Reading a nanobody interface on a cobalamin biosynthesis protein

The target was a cobalamin biosynthesis protein from Actinoplanes sp. TFC3, possibly a single domain of it: MSFYLGIGARSGVLITELEQAVAALELTEVAGVGTLDRRGFLMEAFAAGRGGPLLLFSQAELAQVRTPGVVLRTGAPSVAEASALLAAGPGARLVVPKRPFARVTVAVAERSL

The starting binder was a nanobody, numbered here sequentially along its chain: QVQLQESGGGLVQAGGSLRLSCAASGNIGRIEKMGWYRQAPGKERELVASITSGGSTNYADSVKGRFTISRDNAKNTVYLQMNSLKPEDTAVYYCAALIRVTGYPGRSGSVSIYYWGQGTQVTVSS

Structure prediction before any mutation:
Amino acid sequence: MSFYLGIGARSGVLITELEQAVAALELTEVAGVGTLDRRGFLMEAFAAGRGGPLLLFSQAELAQVRTPGVVLRTGAPSVAEASALLAAGPGARLVVPKRPFARVTVAVAERSL
Amino acid sequence: QVQLQESGGGLVQAGGSLRLSCAASGNIGRIEKMGWYRQAPGKERELVASITSGGSTNYADSVKGRFTISRDNAKNTVYLQMNSLKPEDTAVYYCAALIRVTGYPGRSGSVSIYYWGQGTQVTVSS
Repeated sequence: MSFYLGIGARSGVLITELEQAVAALELTEVAGVGTLDRRGFLMEAFAAGRGGPLLLFSQAELAQVRTPGVVLRTGAPSVAEASALLAAGPGARLVVPKRPFARVTVAVAERSL
Repeated sequence: QVQLQESGGGLVQAGGSLRLSCAASGNIGRIEKMGWYRQAPGKERELVASITSGGSTNYADSVKGRFTISRDNAKNTVYLQMNSLKPEDTAVYYCAALIRVTGYPGRSGSVSIYYWGQGTQVTVSS
């Protein structure tokens, strides 16, 4: 089983806010982290030393992520959900839907076997 | 997969120098950027220095003039020369590489991925 964390964040976010949001998920370990490619040095600093790679996706790639339920109910998925799903790969499913924490949103996807 | 191996950390007195090295190995596609981040006890992780494949460098204000980043493209290795060390430079230093990798599941073409070393301790005593 491989879980992938997806993170979205607003301008001005602090590393401590990222740490708090991820800690609230009470995950053991993740195989990797996905995020928007324009979040710059802060997400790089957050990911340093946490284990697993940080995968960077363009906004165009994130905007094209679809699940039938998400599109039909609420429109396009958030950056957190889309980046988790893309990082986990084809057939992945959300196991933790987006959860907002102030300026941070997190989600978790599981890689399909 | 890509592995980053750091070396060169240790204990040094204030005013001294250290040189960190980090070699990338494994399934290396194209290295777009390499660099160093650090985290002191009780502080947030911060960028120290980075260097792109084209040779452009970026430094934290706190280290400008004292630290120099360089790379050896043939060895896929980045170096951080740290001079005039101060106690506030004490931290774990993490190597980072932004690498463009092909063959990621569900994607045609390439994806850019950051990989990290496990960190090396630098301690500067007064």

The site centred on the target's Leu54 to Phe57 strand, with helices bearing Glu44, Glu61 and Ala87 nearby. The binder's CDR3 loop hydrogen-bonded to the strand, backbone to backbone, while framework residues covered the Glu44 helix. All structures and binding effects described here were computed, so however plausible, they remain predictions. Each variant was compared with the parent, meaning the best design up to that point, and every swap lay in the binder's CDR3.

The first variant combined Tyr104Trp and Tyr114Thr. Tyr104 had rested on the target's Leu55 and Ala87, hydrogen-bonding to Arg111 and the Ala87 backbone. Tyr114 had touched the target's Glu44, Leu54 and Leu56, hydrogen-bonding to Glu44 and the Leu54 backbone. Predicted affinity fell sharply. No reliable bound structure emerged, and either tyrosine's loss could have been responsible.

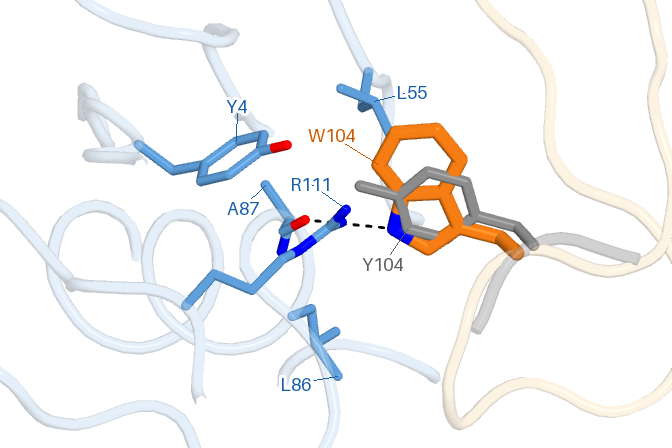
Tyr104Trp near the target's Leu55, Ala87 and Arg111, with the old side chain gray, the new one orange and target residues blue. Only one of the repeated predictions is pictured each time, with dashes for its possible hydrogen bonds; the text counts only contacts that most of the models share.

Leu98Pro and Tyr114Trp came next. Leu98 had only grazed the target's Leu56, which Tyr114 lay against. Predicted affinity fell, and the binding geometry was again uncertain. Tryptophan may have been too bulky, or proline may have distorted the loop's base.

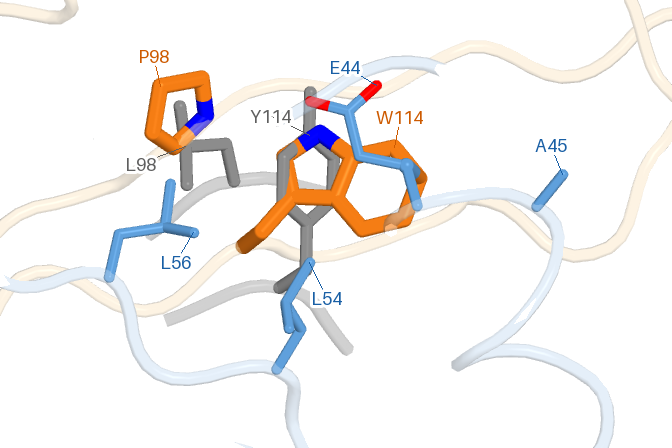
Leu98Pro and Tyr114Trp with the target's Glu44, Leu54 and Leu56.

Ile113Val shortened a side chain resting on the target's Pro53 and Leu55, while Tyr114Gln removed the ring from Glu44, Leu54 and Leu56. The fall in predicted affinity was large. Without a dependable model of the complex, reduced hydrophobic cover of the strand was only a possible explanation.

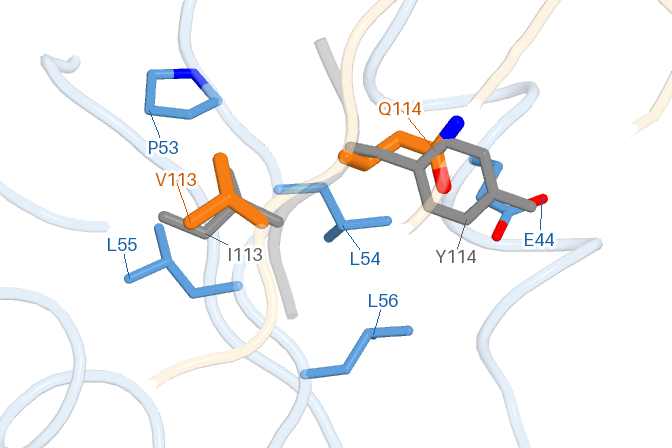
Ile113Val and Tyr114Gln beside the target's Glu44 and Pro53 to Leu56.

Tyr114Ser altered that same tyrosine alone. Predicted affinity fell steeply, and the binder could not be placed with confidence. This isolated position 114 as important. Serine has a hydroxyl too, but presumably could neither reach as far nor fill the space between the target's helix and strand.

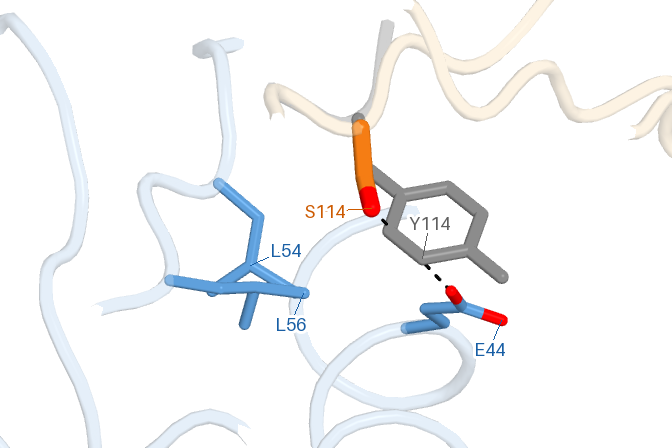
Tyr114Ser with the target's Glu44, Leu54 and Leu56.

Another variant paired Ser112Val with Ile113Met. Ser112 had shared a backbone hydrogen bond with the target's Leu56, and Ile113 had lain on Pro53 and Leu55. Predicted affinity fell. No trustworthy complex was available to explain why, and the starting design remained the parent.

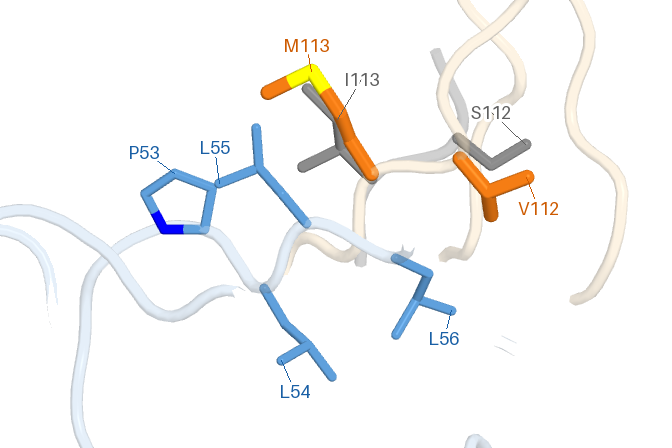
Ser112Val and Ile113Met along the target's Pro53 to Leu56.

Arg107Tyr replaced a residue salt-bridged to the target's Glu61, and Ser112Arg changed the backbone partner of Leu56. Predicted affinity rose, making this the new parent. Tyr107 hydrogen-bonded to Glu61 and nestled against it, Phe57 and Leu86, while Arg112 kept the backbone bond. An aromatic ring plausibly suited this partly hydrophobic patch, although the two swaps shared the credit.

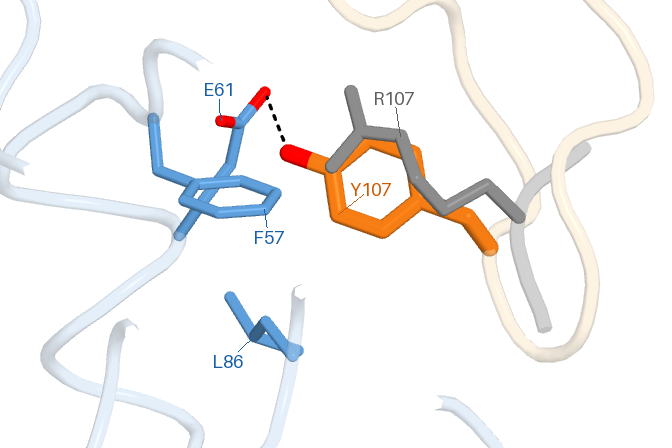
Arg107Tyr among the target's Phe57, Glu61 and Leu86.

Pro105Arg changed a residue that had leaned on the target's Pro90. Predicted affinity rose, and the swap was carried forward. Arg105 hydrogen-bonded to the target's Tyr4 and Ala87 backbone and lay against Gly89 and Arg111, although Tyr107 left Phe57. Its reach and hydrogen bonds apparently outweighed the nearby positive charge of Arg111. In this new parent, the binder's Arg112 also formed a salt bridge with the target's Asp37.

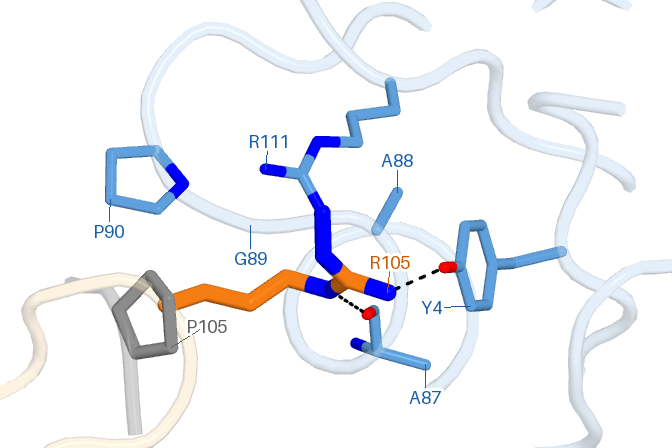
Pro105Arg near the target's Tyr4, Ala87, Gly89, Pro90 and Arg111.

Arg105Pro and Arg112Met then replaced both of those arginines, which had bonded to the target's Tyr4, Ala87 and Asp37. Predicted affinity fell a long way. Pro105 returned to Pro90 and Tyr107 to Phe57, while Met112 kept only the backbone bond. The fall exceeded the previous rise, suggesting that losing the salt bridge added its own cost.

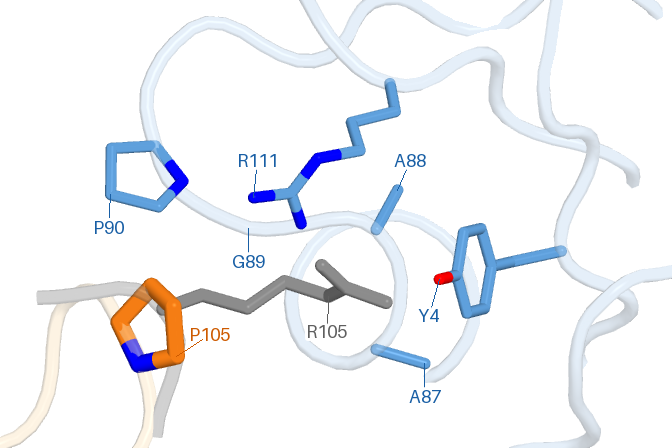
Arg105Pro near the target's Tyr4, Ala87, Pro90 and Arg111.

Tyr114Leu and Tyr115Asn exchanged the ring on the target's Glu44, Leu54 and Leu56 and its neighbour on Pro53. The result was a fall in predicted affinity. Leu114 still touched Glu44 and Leu54 but lost Leu56 and the Glu44 hydrogen bond, and Asn115 found no lasting partner. A new bond from the binder's Ser110 backbone to the target's Glu61 apparently could not make up for the rings.

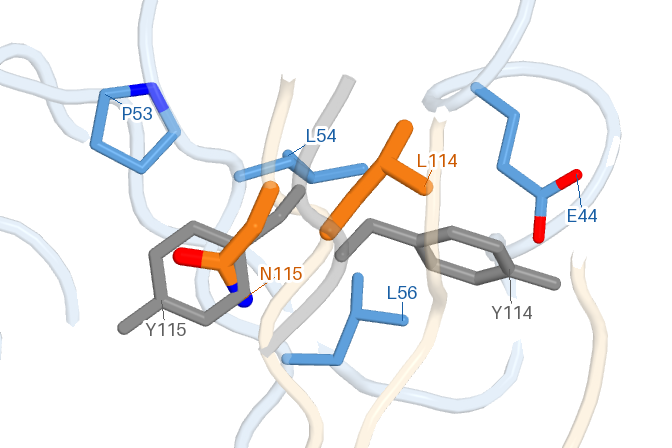
Tyr114Leu and Tyr115Asn with the target's Glu44, Pro53, Leu54 and Leu56.

Leu98Pro, at the fringe of the target's Leu56, was next combined with Tyr114Gln, between its helix and strand. Predicted affinity fell sharply. Pro98 settled on Leu56, but Gln114 retained only Leu54. The binder's Arg45, Tyr104 and Arg105 lost hydrogen bonds to the target backbone, and its own Glu44 approached the like-charged target Glu19. Such scattered changes suggested that the whole binder had shifted.

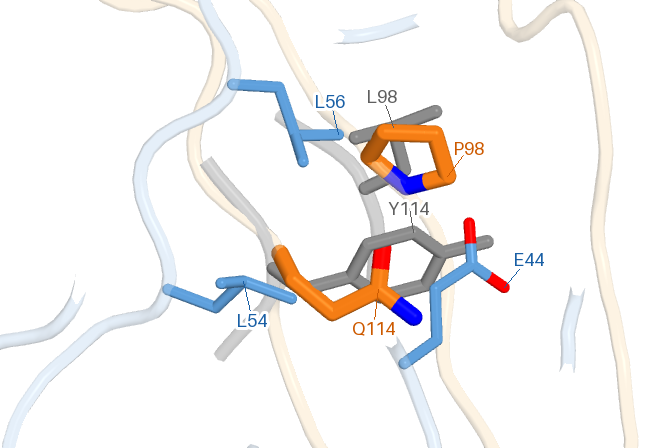
Leu98Pro and Tyr114Gln with the target's Glu44, Leu54 and Leu56.

Arg105Met replaced the hydrogen-bond partner of the target's Tyr4 and Ala87, while Ile113Val trimmed the side chain on Pro53 and Leu55. Predicted affinity fell. Val113 kept both contacts, and Met105 touched Tyr4, Gly89 and Arg111 without the hydrogen bonds. Their loss was the likelier cause, though valine may have contributed.

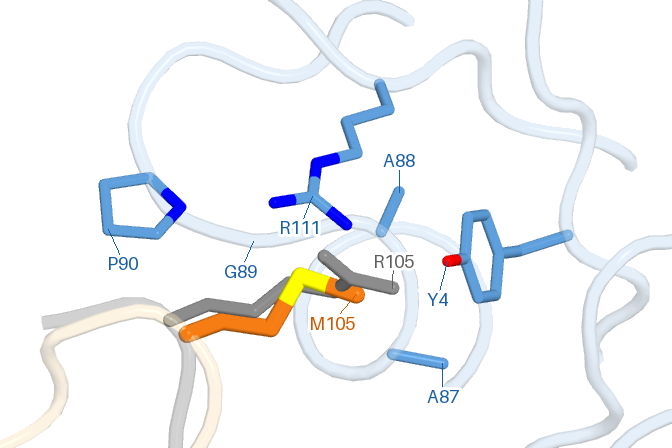
Arg105Met near the target's Tyr4, Ala87, Gly89 and Arg111.

Arg100Val changed a residue with no persistent target contact, and Val111Ala shrank one seated on the target's Leu55 and Phe57. Here predicted affinity fell. Val100 made no lasting contact either, and Ala111 merely brushed Leu56, Phe57 and Glu61. A methyl group was probably too small for this hydrophobic surface.

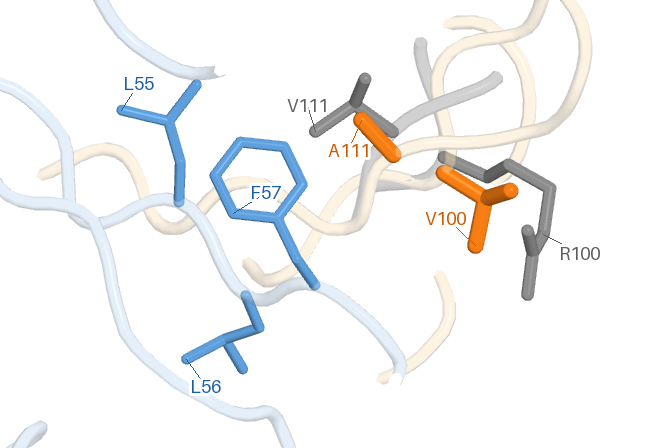
Arg100Val and Val111Ala with the target's Leu55, Leu56 and Phe57.

Arg112Lys and Tyr115Trp altered the partners of the target's Asp37 and Pro53, respectively. Predicted affinity was essentially unchanged, and the parent was retained. Lys112 preserved the salt bridge and backbone bond, and Trp115 stayed on Pro53. A positive charge at 112 and a ring at 115 seemed to matter more than the exact residues.

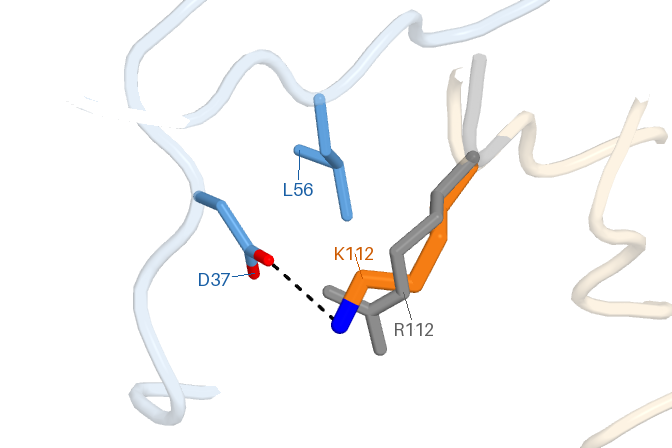
Arg112Lys with the target's Asp37 and Leu56.

Tyr104Pro removed the ring on the target's Leu55 and Ala87, and Val111Thr added a hydroxyl beside Leu55 and Phe57. Predicted affinity fell. Pro104 held no steady contact, giving up the Ala87 hydrogen bond as well. Thr111 kept Phe57 and hydrogen-bonded to Glu61 but left Leu55. Uncovering that leucine may have cost more than the new bond supplied.

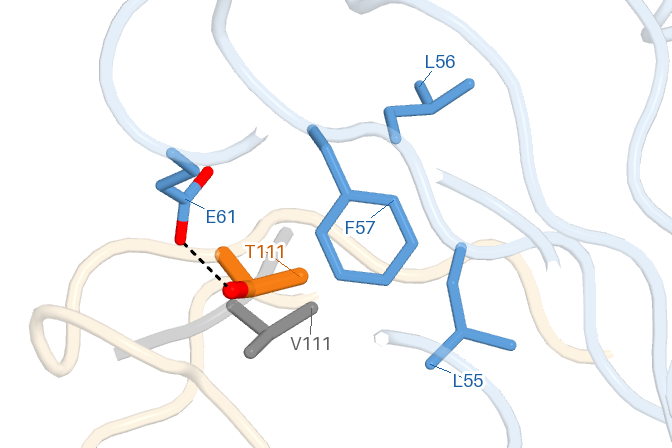
Val111Thr near the target's Leu55, Phe57 and Glu61.

Thr102Asp and Gly103Arg changed two residues that had no sustained contact with the target. Predicted affinity rose, and both swaps entered the parent. Neither new side chain engaged the target, so direct contacts did not explain the gain. The binder's Tyr104 reached Phe57 and its Arg105 reached Ala88, while its Tyr37 and Tyr114 lost their hydrogen bonds to the target's Glu44. The pair may have favored a different loop shape.

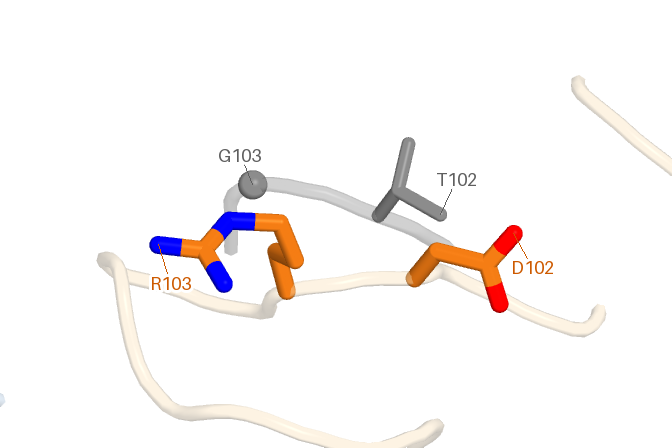
Thr102Asp and Gly103Arg, with no target residue close enough to be drawn.

Arg112Trp replaced the salt-bridge partner of the target's Asp37, and Ile113Val shortened the side chain on Leu55. A large fall in predicted affinity followed. Trp112 kept the backbone bond and lay on Leu56, while Val113 touched Pro53 and Leu55. The Glu44 hydrogen bonds returned, but the recent Phe57 and Ala88 contacts disappeared. As with methionine, losing the charge at 112 was a likely cause, though it was not isolated.

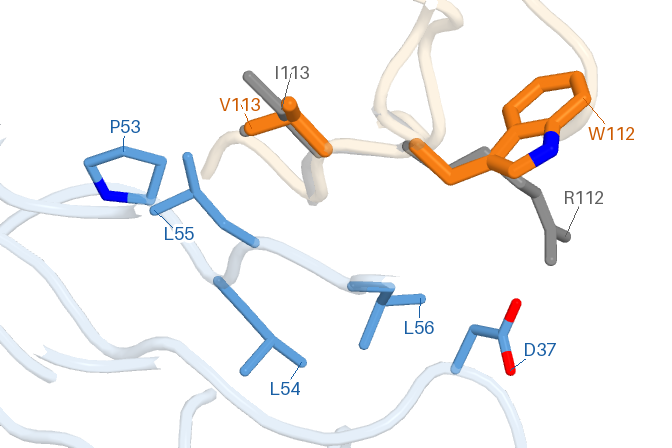
Arg112Trp and Ile113Val with the target's Asp37, Pro53, Leu55 and Leu56.

The best design overall carried Thr102Asp, Gly103Arg, Pro105Arg, Arg107Tyr and Ser112Arg: QVQLQESGGGLVQAGGSLRLSCAASGNIGRIEKMGWYRQAPGKERELVASITSGGSTNYADSVKGRFTISRDNAKNTVYLQMNSLKPEDTAVYYCAALIRVDRYRGYSGSVRIYYWGQGTQVTVSS

Its predicted affinity stood far above that of the starting design, with moderate confidence in the modelled interface.

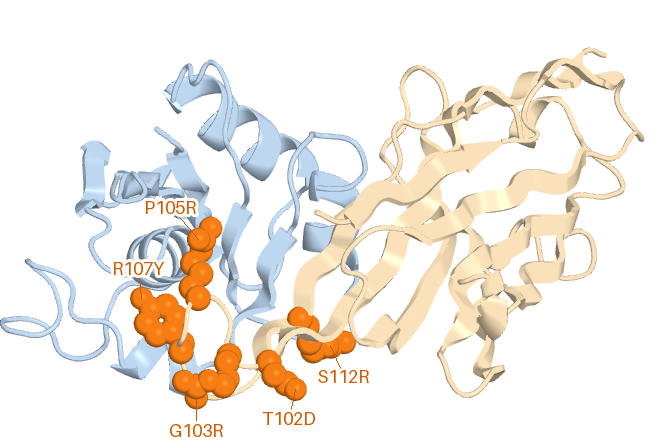
The final complex, with the target pale blue, the binder pale orange and side chains differing from the start shown as orange spheres.

The predictions favored a CDR3 paired with the target's strand through the backbones of binder positions 112 and 114, with framework Tyr37, Arg45 and Trp116 covering the adjacent helix. Tyrosine was preferred at 114, apparently more for filling space than for hydrogen-bonding to the target's Glu44. The binder's Tyr104, Val111 and Ile113 supplied hydrophobic cover for the target's Leu55, and a ring at 115 covered Pro53. Around this core, the models favored arginine at 105 for the target's Tyr4 and Ala87, tyrosine at 107 near Leu86, arginine or lysine at 112 facing Asp37, and the Asp102 and Arg103 pair. They argued against replacing Tyr114, placing hydrophobic residues at 112, shrinking Val111, or putting proline at 98, 104 or 105, although most of that evidence came from paired swaps.